# Fitting a nanobody to an anti-sigma factor antagonist

The target is an anti-sigma factor antagonist from Cyanobacteriota, a member of a protein family that helps regulate bacterial transcription.

Target sequence: MSSAIKVIQPSGILDGNQAGQFRQEIAEAVQGGSEVIIVDFQNVTFMDSSGLGALVLSLKTVRSAGGKLLICSINDQIKMLFELTDMERVFEIFDNREELEQKILES

Starting nanobody: EVQLVESGGGLVQPGGSLTLSCAASGFTFSDYSMAWYRQAPGKKRELVAFIFTDGSTHYMDSVKGRFTISRDNAKNSVYLQMNSLRAEDTAVYYCAAYGPSGNALSWGQGTLVTVSS

Modelled complex:
Amino acid sequence: MSSAIKVIQPSGILDGNQAGQFRQEIAEAVQGGSEVIIVDFQNVTFMDSSGLGALVLSLKTVRSAGGKLLICSINDQIKMLFELTDMERVFEIFDNREELEQKILES
Amino acid sequence: EVQLVESGGGLVQPGGSLTLSCAASGFTFSDYSMAWYRQAPGKKRELVAFIFTDGSTHYMDSVKGRFTISRDNAKNSVYLQMNSLRAEDTAVYYCAAYGPSGNALSWGQGTLVTVSS
């Protein structure tokens, strides 16, 4: 079993209440040897500035360990948050997990 | 047919107040989250306020304490009470409806708010 790729799938509202747990899951995946972390937003309906902050800090944690953090399946509300903050240039974002997985196979 | 119709915009002096309304039809209003956003000339569209189906709310930092979003499911309407208005609040204000997954259902045509002395 490969431990190089880890999928993390938060649900509901990604805000200050969930930010700590989200960051902990990322940190555990990195400590467990994951080289690529996929954050699948399929079940996230809303994200606020605290949730975005947690995502940015998680990106820094993954990059500091030499890994990649990839994002898929963001809804229109989350796309707007990224546009409002110019974060679309910071993250690699895919429409869905299938597209993302195809890109990984090609590399 | 889904429709969102904003109203209540106008010219107001700094420090003044306005109430915006958005009347919705063509969908089960109580199942949808509602938002106000705004766009000033030459600027990116920005989320102003968001109200979930359970009545909980979220505001952009610059309007916290001055603006209040509310909803009336019996009237299929969402409101934005704007107090202590500033010149930087000048924009076209739009309401939007988001389904349970967070995907946009519809956007209104907008109502202009001008804050000028």

The site on the target combines loop residues, including Ile13, Phe46, Asn75 and Asp86, with a helical stretch from Asp76 to Leu84. The nanobody meets it with its framework and two binding loops, CDR2 and CDR3. Numbering runs sequentially along each chain, without an antibody scheme.

Every structure and outcome here is computed, and nothing is measured. Each variant makes substitutions in the baseline, the best nanobody so far, and is compared with it.

## The loops facing target Phe46 and Gln77

Tighter or looser binding after H58N, S101Y and G102T?

Prediction: Looser. In the baseline, binder His58 rests against target Phe46, while the backbones of binder Ser101 and Gly102 hydrogen-bond to target Asn75 and Gln77. The variant cannot be placed reliably. Larger side chains may disturb that close backbone approach, but no single substitution can be blamed.

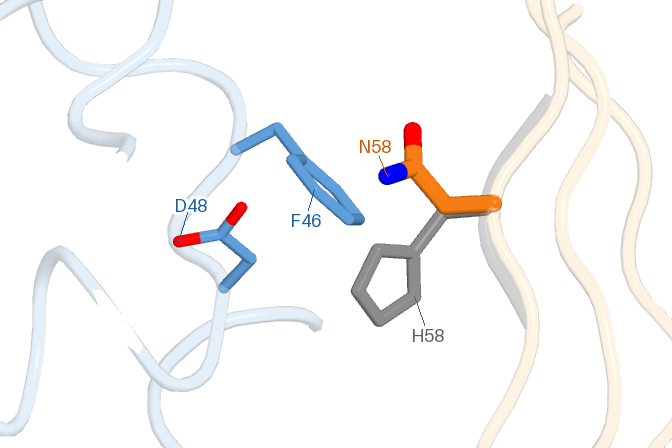
H58N overlaid on the baseline pose, with the old side chain gray, the new one orange, and target Phe46 and Asp48 blue. These views use one predicted model apiece and draw its polar contacts as dashes; some don't hold up in repeat predictions, and the text doesn't count them.

Does the variant with H58Y and A104L improve binding to the target?

Prediction: No, a regression. Both side chains grow, one beside target Phe46 and the other where the binder's backbone bonds to target Asp76. No dependable pose emerges to show what goes amiss.

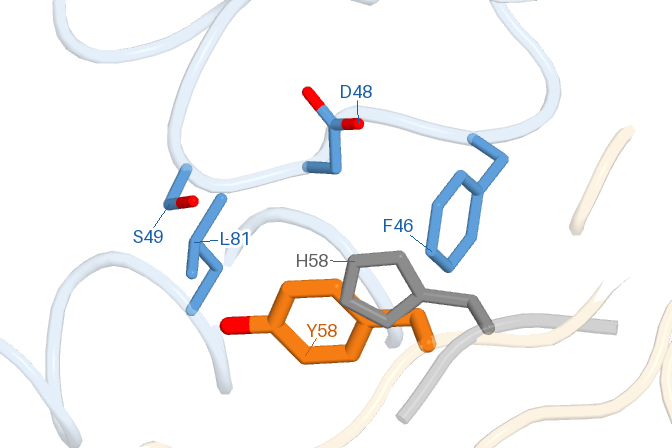
H58Y with target Phe46, Asp48, Ser49 and Leu81.

Up, down, or flat: binding after Y98F?

Prediction: Down. Binder Tyr98 lies against target Gln77. Phenylalanine keeps the ring and drops only the hydroxyl, yet the pose becomes uncertain. The original contact does not explain why.

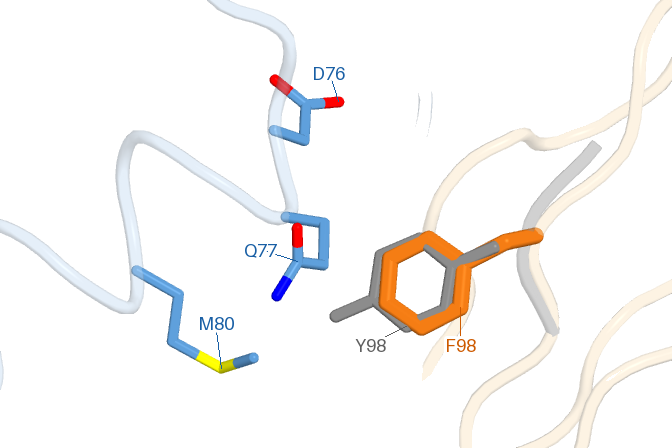
Y98F overlaid on the baseline pose, near target Asp76, Gln77 and Met80.

Do F50M, P100N and G102E leave binding unchanged?

Prediction: No, binding goes down. The binder gives up a ring against target Phe46, a rigid proline grazing target Thr45, and the glycine bonded to target Gln77. Any of these could matter, and the new contacts are unresolved.

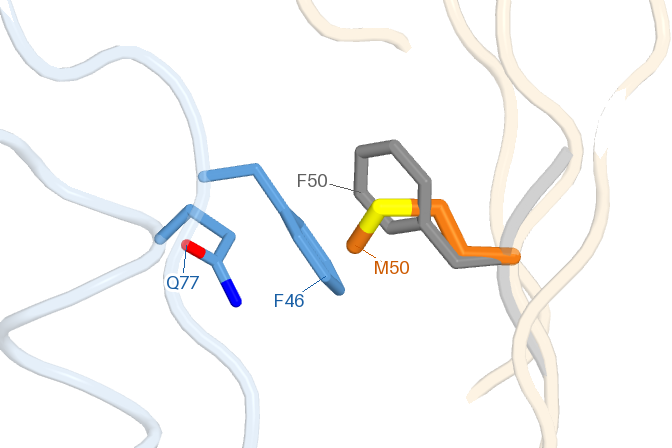
F50M overlaid on the baseline pose, near target Phe46 and Gln77.

## CDR3 along the target helix

Tighter or looser binding after G102Q and N103Y?

Prediction: Looser. Binder Gly102 pairs backbone to backbone with target Gln77, and binder Asn103 just brushes target Asn75 and Asp76. The variant has no trustworthy pose. Glycine allows backbone angles that other residues resist, so replacing it may distort the loop.

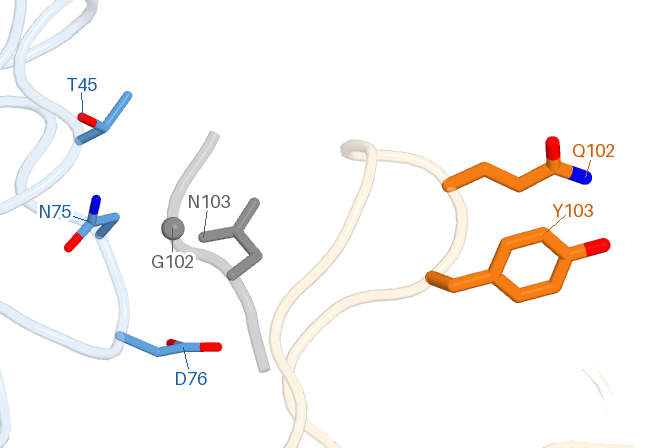
G102Q and N103Y overlaid on the baseline pose, near target Thr45, Asn75 and Asp76.

Does combining Y98F, P100T and A104L improve binding?

Prediction: Yes, an improvement. Binder Phe98 touches target Met80 as well as Gln77, a suitable meeting of nonpolar ring and methionine. Binder Leu104 keeps the backbone bond to target Asp76 and adds packing against it, while Thr100, like the proline, only grazes target Thr45. Binder Lys44 also gains a hydrogen bond to the backbone of target Glu83.

All three substitutions enter the baseline. Y98F loses on its own, so its effect evidently depends on its neighbors.

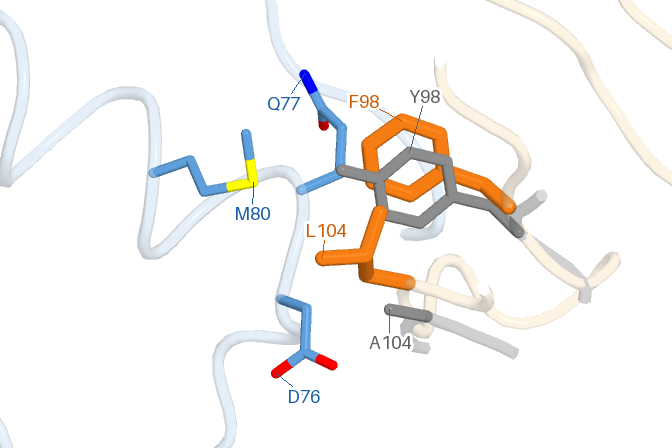
Y98F and A104L with target Asp76, Gln77 and Met80.

## Around target Ile13, Phe46 and Asp76

Up, down, or flat: binding after F52P and H58K?

Prediction: Down. Binder Phe52 covers target Ile13 and Phe46, whereas proline makes no lasting contact. Binder Lys58 still reaches target Ile13 and turns histidine's hydrogen bond with target Asp15 into a salt bridge, but leaves target Phe46.

Farther away, binder Leu104 loses its hold on target Asp76, and the bond to target Glu83 disappears. The new charge pair apparently cannot repay these losses.

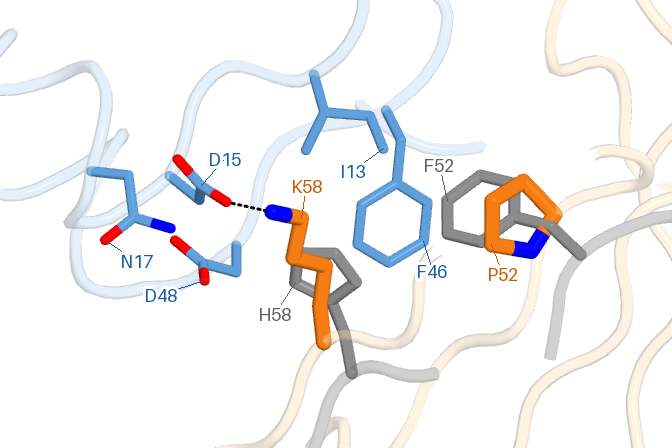
H58K and F52P with target Ile13, Asp15 and Phe46.

Do F50H and L104V leave binding unchanged?

Prediction: No, binding goes up. Both smaller residues keep their predecessors' contacts, His50 with target Phe46 and Val104 with target Asp76. Binder Asn103 gains packing against that aspartate, although Phe98 slips away from target Met80. The contacts give no clear reason for the gain. Both substitutions join the baseline.

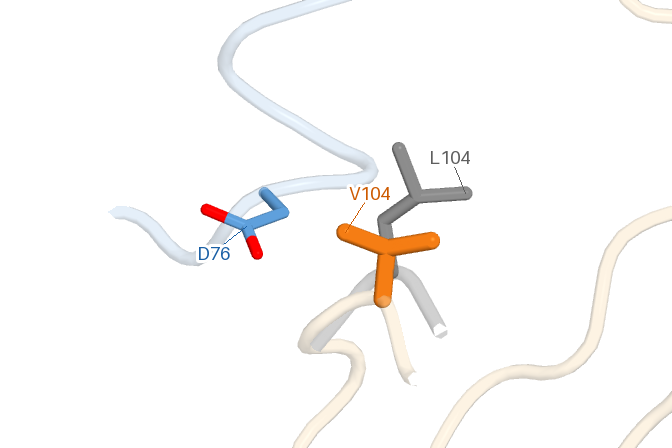
L104V with target Asp76.

Tighter or looser binding after H50Y and N103K?

Prediction: Much looser. Tyrosine enlarges the ring facing target Phe46. Lysine replaces an asparagine that nestles against target Asp76 and hydrogen-bonds to its backbone. A positive charge near aspartate sounds attractive, but lysine may not reproduce the short amide's fit. The model finds no convincing arrangement for the pair.

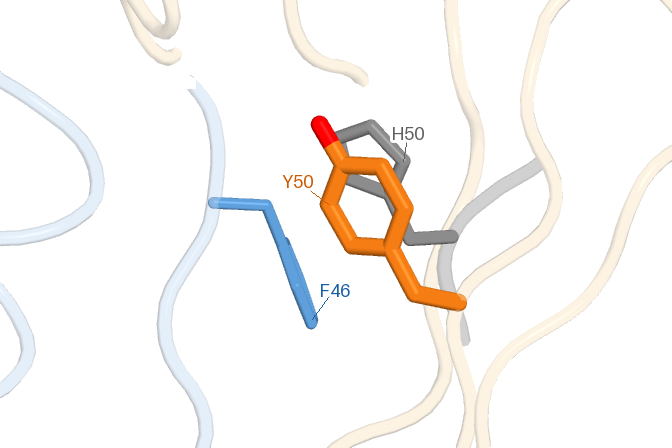
H50Y with target Phe46.

Does the variant with H50F and F98Y improve binding?

Prediction: No, a large regression. Restoring the starting residues opposite target Phe46 and Gln77 leaves the nanobody without a reliable pose. This suggests that binder His50, Phe98 or both matter in the current baseline.

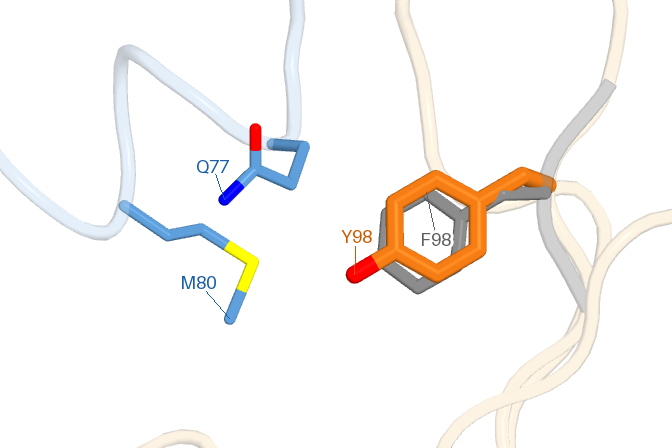
F98Y overlaid on the baseline pose, near target Gln77 and Met80.

## The CDR3 backbone beside target Asn75

Up, down, or flat: binding after F98N and S101F?

Prediction: Sharply down. A small polar amide replaces the ring against target Gln77, and a bulky ring arrives where the binder's backbone bonds to target Asn75. Lost packing and crowding are both plausible, though the pose is too uncertain to tell.

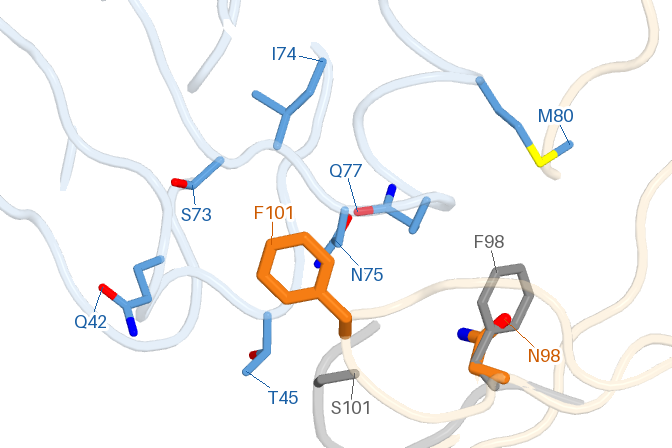
S101F and F98N overlaid on the baseline pose, near target Thr45, Asn75, Gln77 and Met80.

Does G99T leave binding unchanged?

Prediction: No, binding goes up. Neither glycine nor threonine holds a contact with the target here. However, binder Phe98 regains target Met80, and binder Gly102 adds a backbone bond to target Asp76. Threonine is less flexible than glycine and may steady the loop in a useful shape. G99T is carried into the baseline.

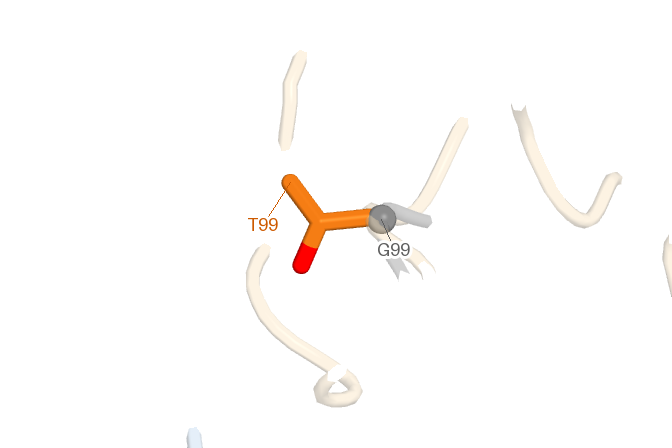
G99T, with no target residue close enough to draw.

Tighter or looser binding after F52Y, S101H and G102L?

Prediction: Much looser. The variant adds a hydroxyl beside nonpolar target Ile13 and Phe46, and enlarges two residues whose backbones bond to target Asn75, Asp76 and Gln77. Its placement is unresolved, but crowding along that backbone is again a reasonable suspect.

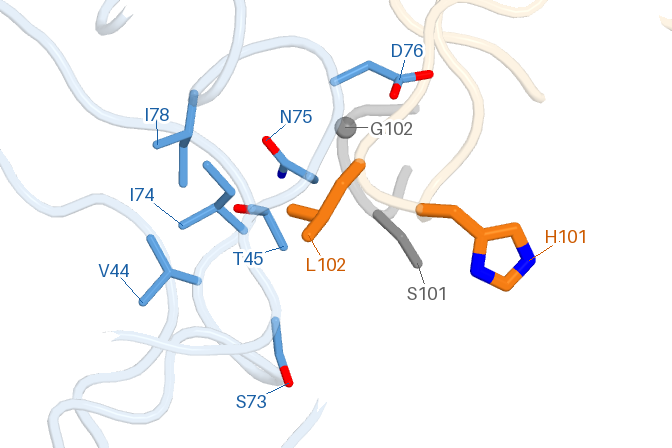
G102L and S101H overlaid on the baseline pose, near target Thr45, Asn75 and Asp76.

Does combining F52R, S101Y and V104P improve binding?

Prediction: No, a large regression. Arginine brings charge to target Ile13 and Phe46, and tyrosine adds bulk near target Asn75. Proline, which has no backbone NH, lands where the binder's backbone bonds to target Asp76. Each could hurt, and no credible pose distinguishes them.

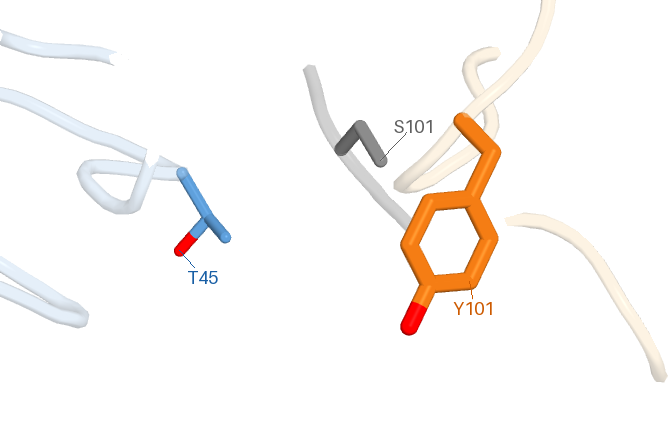
S101Y overlaid on the baseline pose, near target Thr45.

## Polar side chains in CDR3 and CDR2

Up, down, or flat: binding after N103A?

Prediction: Down. Binder Asn103 fits against target Asn75 and Asp76 and hydrogen-bonds to the latter's backbone. Alanine scarcely reaches that aspartate. Since this substitution comes alone, it points to the asparagine side chain as a contributor.

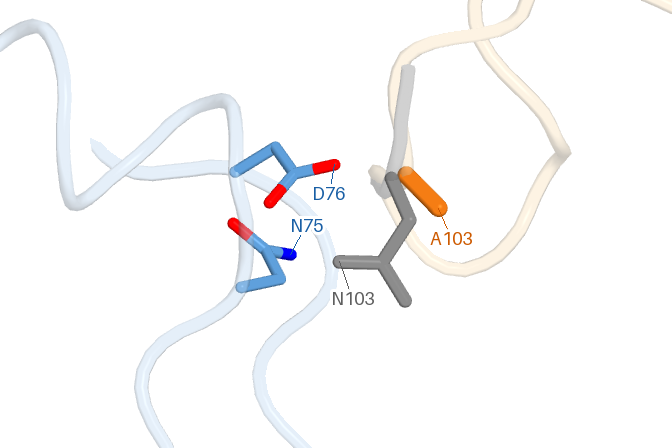
N103A with target Asn75 and Asp76.

Does S101A leave binding unchanged?

Prediction: Yes, about unchanged. The bond to target Asn75 uses the binder's backbone, so alanine keeps it and the hydroxyl appears dispensable. Binder Gly102 loses its bond to target Asp76 at no evident cost. The baseline keeps Ser101.

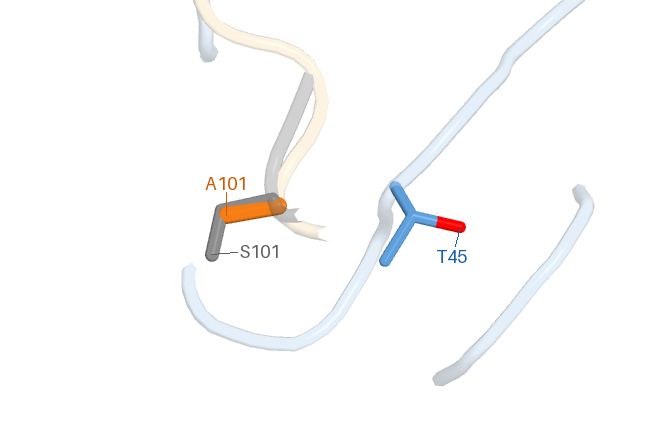
S101A with target Thr45.

Tighter or looser binding after H58S?

Prediction: Neither, really. Binder His58 touches target Phe46 and Asp48, and serine retains only the first. The bond from binder Gly102 to target Asp76 again disappears, suggesting that it alone does not explain the benefit of G99T. The baseline keeps His58.

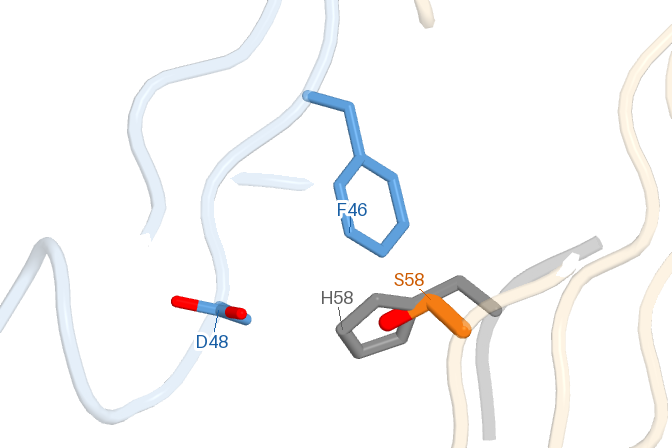
H58S with target Phe46 and Asp48.

## The whole interface

The best design is the baseline reached with G99T. It differs from the start by F50H, Y98F, G99T, P100T and A104V, and is predicted to bind far better, with a confidently modelled interface.

Final nanobody: EVQLVESGGGLVQPGGSLTLSCAASGFTFSDYSMAWYRQAPGKKRELVAHIFTDGSTHYMDSVKGRFTISRDNAKNSVYLQMNSLRAEDTAVYYCAAFTTSGNVLSWGQGTLVTVSS

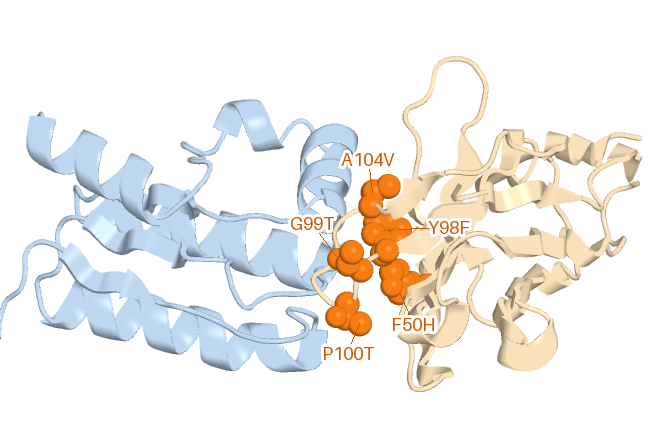
The final complex, with the target pale blue, the binder pale orange, and side chains that differ from the start as orange spheres.

Around target Ile13 and Phe46, the predictions favor rings at binder positions 50 and 52, specifically histidine and phenylalanine, while position 58 accepts histidine or serine. Along the target helix, they favor binder Phe98 against Gln77 and Met80, and a compact Val104 against Asp76, though these choices succeed only in combinations. The unaltered framework completes the surface: binder Tyr37 and Trp107 meet target Met80, Leu47 meets target Phe46, Glu46 meets target Leu84, and Lys44 forms a salt bridge with target Asp86.

At target Asn75 through Gln77, the predictions favor a close approach by the CDR3 backbone. That means serine or alanine at binder position 101, glycine at 102 and a hydrogen-bonding asparagine at 103, with Thr99 probably supporting the loop. Thr99 and Asn103 have the clearest evidence, each from a single substitution.

The changes to avoid are trimming binder Asn103 to alanine, adding bulk at 101 or 102, and replacing Phe52. The last two cautions rest on variants with several substitutions, but every such variant is predicted to bind less well.